# A minibinder against a BadM/Rrf2 family regulator

## The starting design

The starting design is a helical minibinder of 64 residues that lies against its target mainly through helix 1. The target is a BadM/Rrf2 family transcriptional regulator from Natranaerobius.

Target sequence: MKVSTRSKWALACSLYYAVNYSKEVIPLKTVSKALGISEKYLEQLSIPLKKADILASTRGTQGGYKLKYHPEKITVYQVLSSIEPIHFGEDASDQAGEKELLSVTSEFWDELSQDLIKQLNQITLDDLRNKYYQKSSQGLMYYI

Starting binder: SVLDQVKDPEDRLLAKNLFAEYSERLEDGKTREQVIAEFAAAAKEFFKPADAARYTELYRRYVQ

The predicted pose of the binder on its target:
């Protein structure tokens, strides 16, 4: 399985909103400057992230986004699956060959994919932002 | 670098992001021409028409 660059950036964007979780919205320009991802690219990512109830937008003169729910309610699976299906790359489809053998290997890949999905559903944006806080805390101790 | 020919800083960052995204598709077994065609379609959504054509030609050189 390969996680696309688009999916990785969607997760980074969502984590940025989790790390900075508050009542205040954050414009995509701020996220763009922090992550080195074009604001126009982030605008395209925001569409599926809103549709999946990960981000919410506001209206007004200071438009922006925030997480729709607390980071502990949003899983890594929800973020990644908003961008692309999570599946080990077995296509199955129209392969001509020994059907029973290819069925066994297809079933193996499907089971492995389901196990990965379960794991990704157990990891929240809150879990990831806590890891970020640990790294930031270690950096602060270094400078003392 | 090919991206240095993109003079607008905002376009250069977006082109950099798109170059990375579409080049990973070569590793997924797509042909160079398939990936360039996919890039061209995306560029039309992001850039003005003249810029989309120019940046697609830059991308073609990038993946050669």
């Amino acid at each position: 399985m390969k996680v696309s660059t688009r999916s990785k950036w969607a997760l980074a964007c969502s984590l940025y909103y989790a790390v900075n979780y508050s009542k205040e919205v954050i414009p995509l320009k701020t996220v763009s400057k922090a992550l080195g991802i074009s604001e126009k690219y982030l605008e395209q990512l925001s569409i599926p992230l809103k549709k999946a109830d990960i981000l919410a937008s506001t209206r007004g003169t200071q438009g922006g986004y925030k997480l729709k729910y607390h980071p502990e309610k949003i899983t890594v699976y929800q973020v990644l699956s908003s961008i692309e299906p999570i599946h080990f790359g077995e296509d199955a489809s129209d392969q001509a060959g020994e059907k029973e053998l290819l069925s066994v290997t297809s079933e193996f890949w499907d089971e492995l994919s389901q196990d990965l999905i379960k794991q990704l559903n157990q990891i929240t944006l809150d879990d990831l932002r806590n890891k970020y806080y640990q790294k930031s805390s270690q950096g602060l101790m270094y400078y003392i | 670098s090919v991206l240095d020919q993109v003079k607008d800083p905002e376009d250069r960052l977006l082109a950099k992001n798109l170059f990375a995204e579409y080049s990973e598709r070569l590793e997924d077994g797509k042909t160079r021409e398939q990936v360039i065609a996919e890039f061209a379609a995306a560029a039309k959504e992001f850039f003005k028409p003249a810029d989309a054509a120019r940046y697609t030609e830059l991308y073609r050189r990038y993946v050669q």

Binder Leu13, Leu14, Asn17, Leu18 and Glu21 cover target Trp9 and parts of the Gly36–Tyr41 stretch. Farther along, binder Glu24 meets target Ser4 and Thr5, while Glu27 and Asp28 form salt bridges with target Lys2. From helix 2, Phe46 rests on target Lys40 and Gln44.

All structures and binding outcomes here are computed, and none has been tested experimentally. Each mutant is compared with the template, the best design up to that point. Edited residues always belong to the binder.

## The middle of helix 1 and position 46

The first mutant combines Ala20 to Gly and Glu21 to Ala. Ala20 grazes target Trp9, and Glu21 packs against and hydrogen-bonds to target Tyr41. The bottom line is much poorer predicted binding. No reliable pose emerges, perhaps because alanine cannot make that hydrogen bond and glycine loosens the helix.

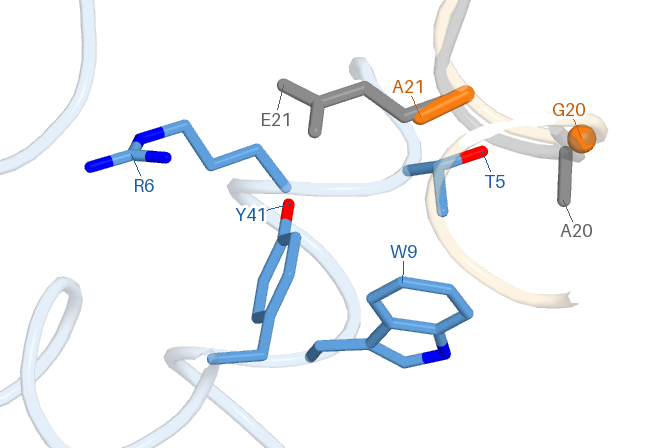
Glu21 to Ala and Ala20 to Gly are overlaid on the template's pose near target Thr5, Arg6, Trp9 and Tyr41, with old side chains gray, new ones orange and target residues blue. The close-ups each come from a single predicted structure, whose polar contacts are dashed; the text goes by what most predictions agree on, which may be fewer bonds.

The next pairs Glu24 to His with Phe46 to Asp. Glu24 hydrogen-bonds to both the side chain and backbone of target Thr5, and Phe46 lies on target Lys40 and Gln44. With these edits, predicted binding goes down sharply. The binder has no dependable placement, and losing either the carboxylate or the ring could be responsible.

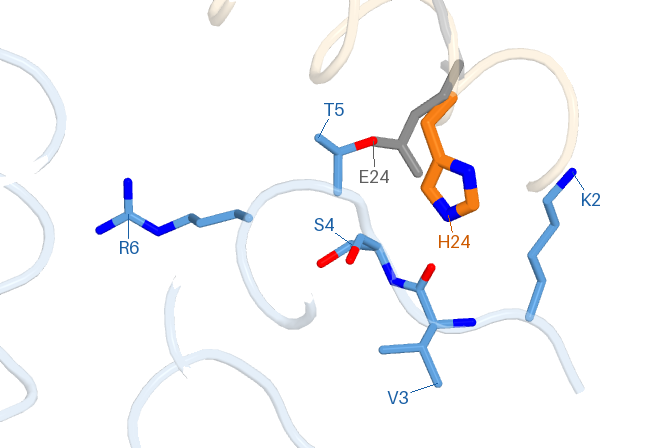
Glu24 to His is shown beside target residues Lys2 through Arg6.

Glu21 to Gln with Glu24 to His alters the hydrogen-bond partners of target Tyr41 and Thr5. With both in place, the binder plausibly binds far worse in the model. Its position is uncertain. Both new residues can hydrogen-bond, so the negative charges may matter near target Lys2 and Arg6.

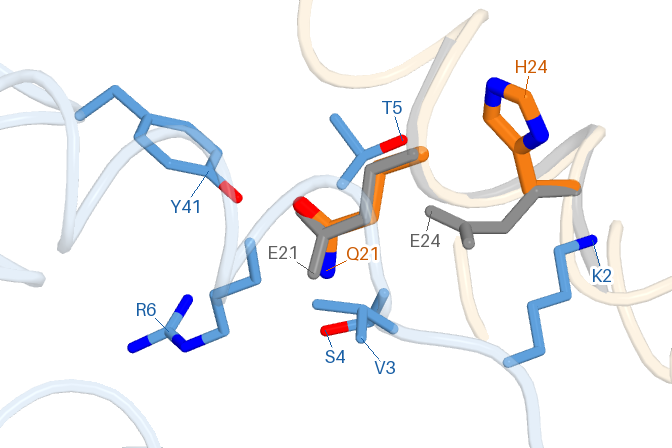
Glu24 to His and Glu21 to Gln are overlaid on the template's pose near target Lys2 through Arg6 and Tyr41.

Ala20 to Val and Glu24 to Lys change the light touch on target Trp9 and the bonds to Thr5. The net result is much weaker predicted binding, with no trustworthy pose. Lysine brings positive charge to an already basic patch, and β-branched valine suits helices poorly, so either may contribute.

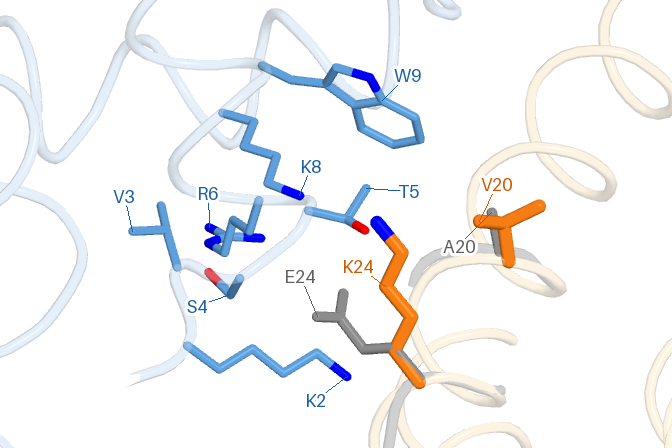
Glu24 to Lys and Ala20 to Val are overlaid on the template's pose near target Lys2 through Arg6, Lys8 and Trp9.

Ala20 to Leu and Phe46 to Tyr replace the residue skimming target Trp9 and the ring on Lys40 and Gln44. When these edits are made, predicted binding goes up, and this mutant becomes the template. Leu20 now packs against Trp9, while Tyr46 keeps the old contacts and adds target Tyr41. Leucine probably supplies reach while favoring the helix, and tyrosine extends the ring with a hydroxyl, but their contributions cannot be separated.

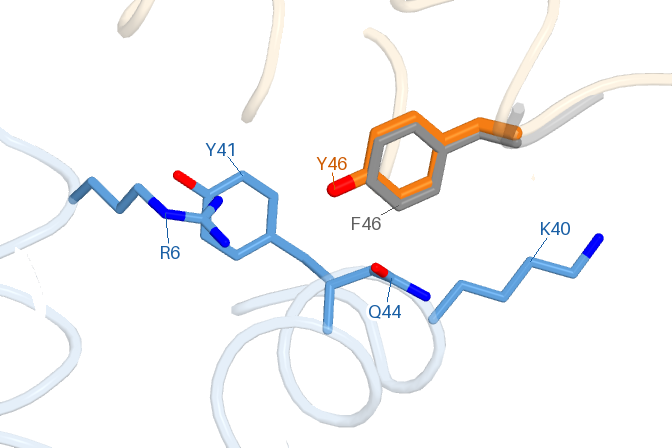
Phe46 to Tyr is shown with target Arg6, Lys40, Tyr41 and Gln44.

## Helix 1 along the target's loops and Tyr41

Leu13 to Phe and Leu20 to Phe put rings where leucines contact the target's Gly36–Ser38 loop and Trp9. So edited, the binder is expected to bind far worse. No clear binding mode is found, possibly because a rigid ring fits one or both sites less readily than leucine.

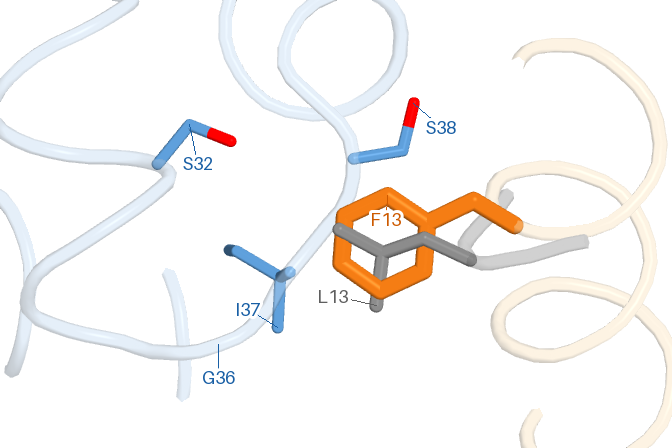
Leu13 to Phe is shown with target Ser32, Gly36, Ile37 and Ser38.

Glu21 to Trp and Glu24 to Asn replace the glutamates bonded to target Tyr41 and Thr5. The outcome is much poorer predicted binding, and the pose is unresolved. Tryptophan could in principle stack on Tyr41, but it is bulky and uncharged, and asparagine may be too short for the Thr5 bonds.

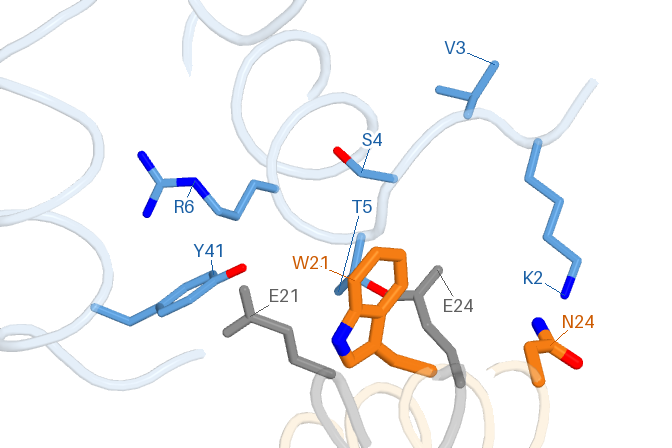
Glu21 to Trp and Glu24 to Asn are shown with target Lys2 through Arg6 and Tyr41.

Leu13 to Phe with Glu21 to Ser changes the contacts with the target's Gly36–Ser38 loop and Tyr41. With this pair, predicted binding falls steeply. The complex cannot be modelled reliably. Serine probably cannot reach Tyr41, and the ring at position 13 may add crowding.

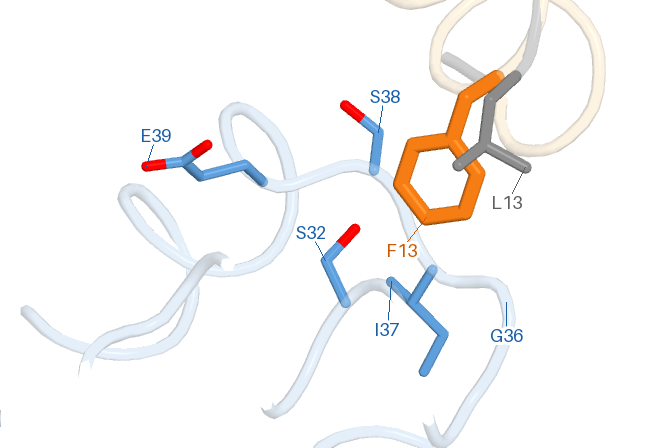
Leu13 to Phe is overlaid on the template's pose near target Ser32 and Gly36 through Glu39.

Leu18 to Met and Glu21 to Phe both alter residues lying against target Tyr41. With these in place, the binder is predicted to bind much more weakly, and it finds no settled position. Methionine is the milder substitution, which casts suspicion on the lost glutamate without proving it responsible.

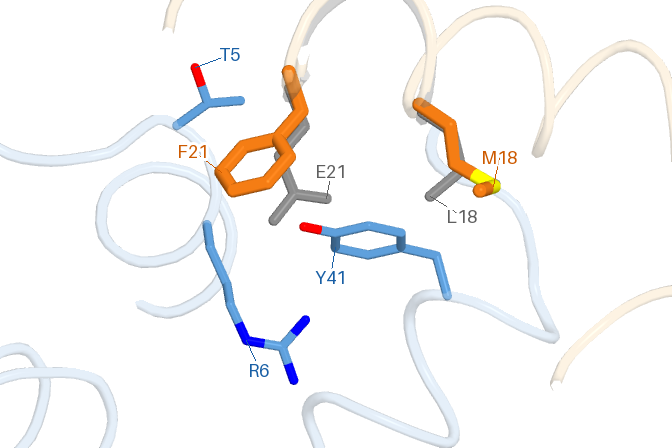
Glu21 to Phe and Leu18 to Met are overlaid on the template's pose near target Thr5, Arg6 and Tyr41.

Leu13 to Phe and Glu24 to Ser change the packing on the target's Gly36–Ser38 loop and the bonds to Thr5. The bottom line is a large loss of predicted binding, without a credible pose. Serine lacks glutamate's length and charge, although the phenylalanine could equally be at fault.

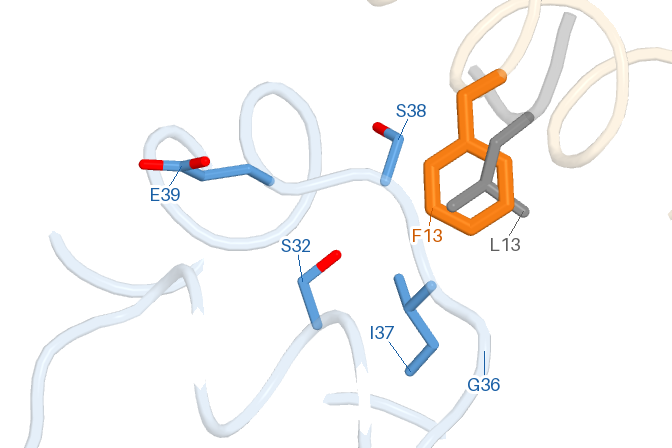
Leu13 to Phe is shown with target Ser32 and Gly36 through Glu39.

## The surface around target Ser38 and Lys40

Leu13 to Phe, at the target's Gly36–Ser38 loop, is joined by Tyr46 to Gln, which replaces the ring on target Lys40, Tyr41 and Gln44. With these edits, predicted binding drops heavily. The placement is again uncertain. Glutamine offers less flat packing surface, and the recurring losses with Phe13 suggest that the loop has little room to spare.

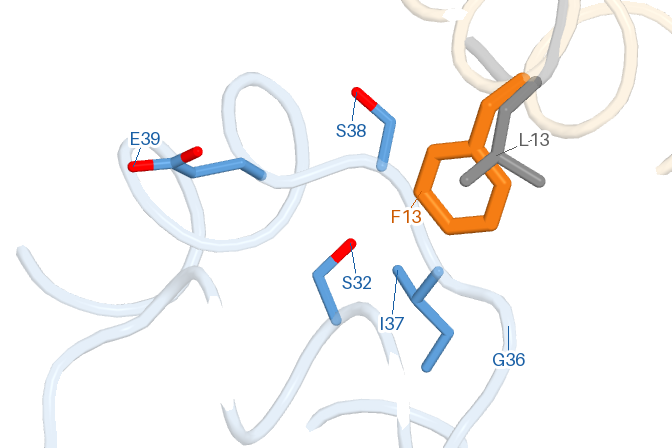
Leu13 to Phe is overlaid on the template's pose beside target Ser32 and Gly36 through Glu39.

Leu14 to Phe and Tyr46 to Ala affect neighboring sites. Both old residues touch target Lys40 and Tyr41, with Leu14 also on Ser38 and Tyr46 on Gln44. This mutant is expected to bind far worse. Phe14 keeps leucine's contacts and reaches Gln44, but Ala46 only brushes Lys40. Binder Asn17 and Leu20 also lose target Trp9, and Glu21 stops packing on Tyr41, suggesting that relocating the ring shifts helix 1.

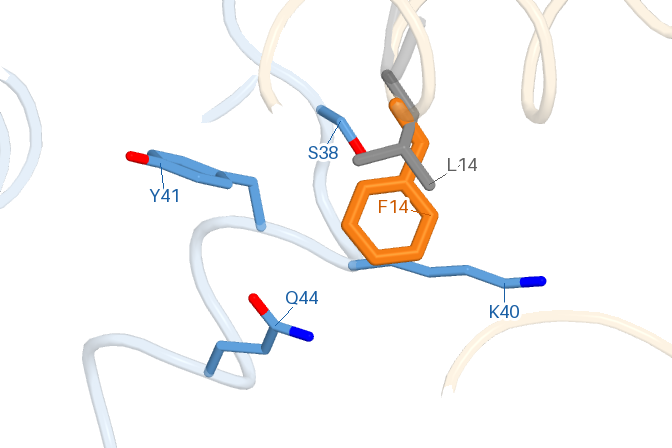
Leu14 to Phe is shown with target Ser38, Lys40, Tyr41 and Gln44.

The next mutant carries Asn17 to Pro and Glu27 to Asp. In the template, Asn17 packs on target Trp9 and Ile37 and hydrogen-bonds to the Gly36 and Ser38 backbone, while Glu27 pairs with target Lys2. The result is much poorer predicted binding. Pro17 touches Ile37 and Tyr41 but loses Trp9 and the hydrogen bonds. Asp27 keeps its salt bridge, whereas Asp28 loses its own. Binder Leu20 moves from target Trp9 to Thr5, Glu21 packs on Arg6 instead of Tyr41, and Tyr46 gains a backbone hydrogen bond to Lys40. Proline probably distorts the helix.

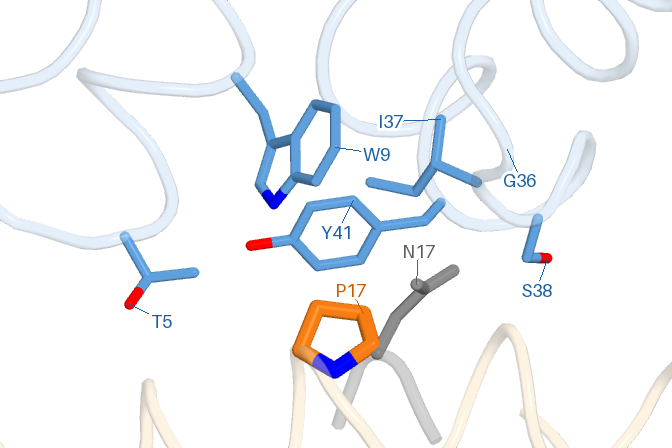
Asn17 to Pro is shown with target Thr5, Trp9, Gly36, Ile37, Ser38 and Tyr41.

Asn17 to Asp and Glu21 to Gln exchange amide and acid at the residues bonded to the target's loop backbone and Tyr41. With this exchange, predicted binding goes down markedly, and no reliable pose remains. The shapes hardly change, which points to chemistry: aspartate cannot donate a side-chain hydrogen bond to a backbone carbonyl, and glutamine lacks glutamate's charge.

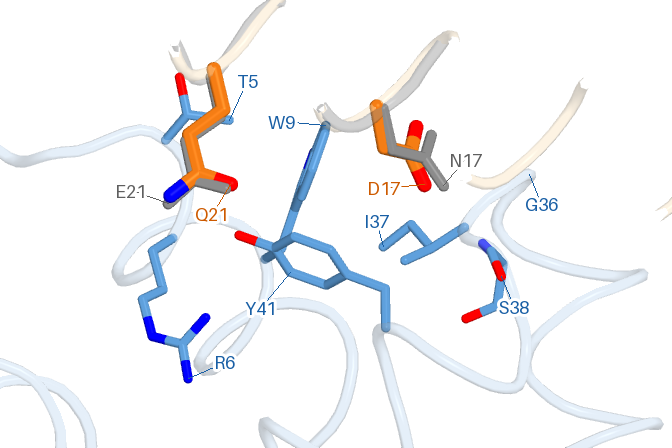
Asn17 to Asp and Glu21 to Gln are overlaid on the template's pose near target Thr5, Arg6, Trp9, Gly36 through Ser38 and Tyr41.

## The edges of the interface

Asp11 to Glu changes a residue that grazes target Lys40, and Tyr59 to Phe changes a helix 3 residue with no persistent target contact. With both in place, the binder plausibly binds better in the model, and this mutant becomes the template. Neither new residue holds a contact with the target. Binder Asn17 gains packing on target Tyr41 but loses its Gly36 bond, and Glu21 gains packing on Arg6. These contacts do not clearly explain the gain, which may reflect a steadier binder fold.

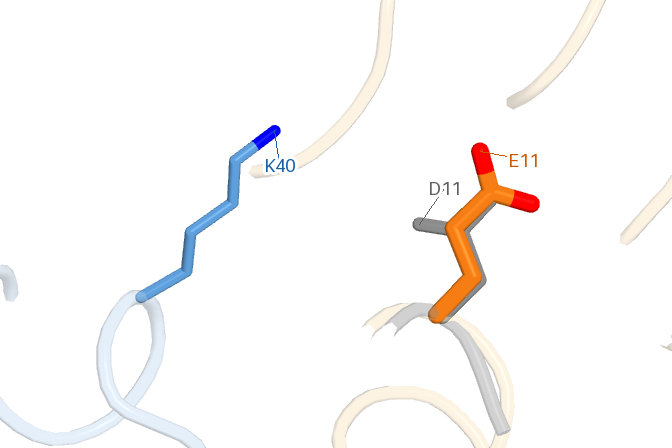
Asp11 to Glu is shown with target Lys40.

Glu24 to Asn and Glu27 to Tyr replace the partners of target Thr5 and Lys2. The bottom line is far weaker predicted binding, so the template stands. The pose is undetermined, plausibly because both edits remove negative charge facing the target's basic N-terminal segment.

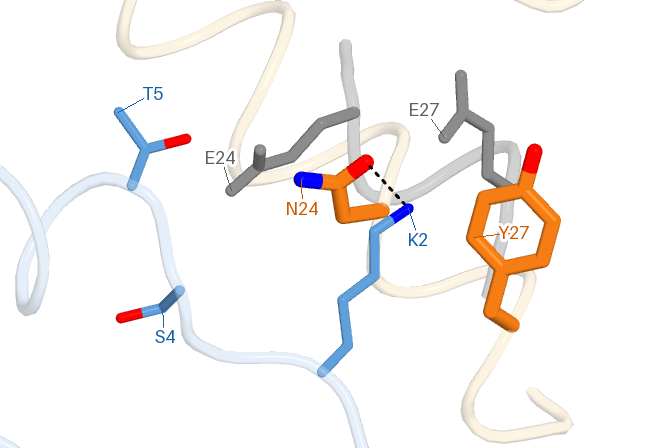
Glu24 to Asn and Glu27 to Tyr are shown with target Lys2, Ser4 and Thr5.

## The resulting complex

The best design carries Asp11 to Glu, Ala20 to Leu, Phe46 to Tyr and Tyr59 to Phe. It is predicted to bind far better than the starting design, and its interface is modelled with confidence. That interface includes a salt bridge between binder Glu10 and target Lys29.

Final binder: SVLDQVKDPEERLLAKNLFLEYSERLEDGKTREQVIAEFAAAAKEYFKPADAARYTELFRRYVQ

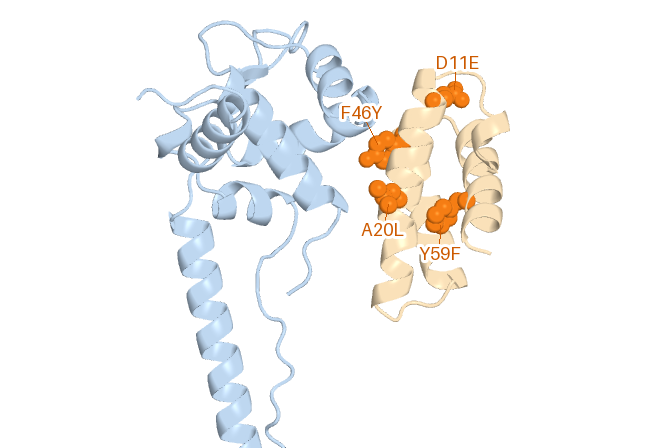
The whole final complex is shown with the target pale blue, the binder pale orange and side chains that differ from the start as orange spheres.

## What the target wants

The predictions favor an unbroken helix with leucines at binder positions 13, 14 and 18 along the target's Gly36–Tyr41 stretch, and leucine at 20 against Trp9. They favor asparagine at 17 for the target's Ser38 backbone, and tyrosine at 46 across Lys40, Tyr41 and Gln44. Glutamates suit positions 21 and 24, where they hydrogen-bond to target Tyr41 and Thr5, and positions 10 and 27, where they meet target Lys29 and Lys2.

The predictions disfavor replacing Glu21 or Glu24, placing phenylalanine at 13, placing proline or aspartate at 17, and removing the ring at 46. Because every mutant carries paired edits, these preferences are inferred from combinations, and those for Glu21, Glu24 and Leu13 have the most repeated support.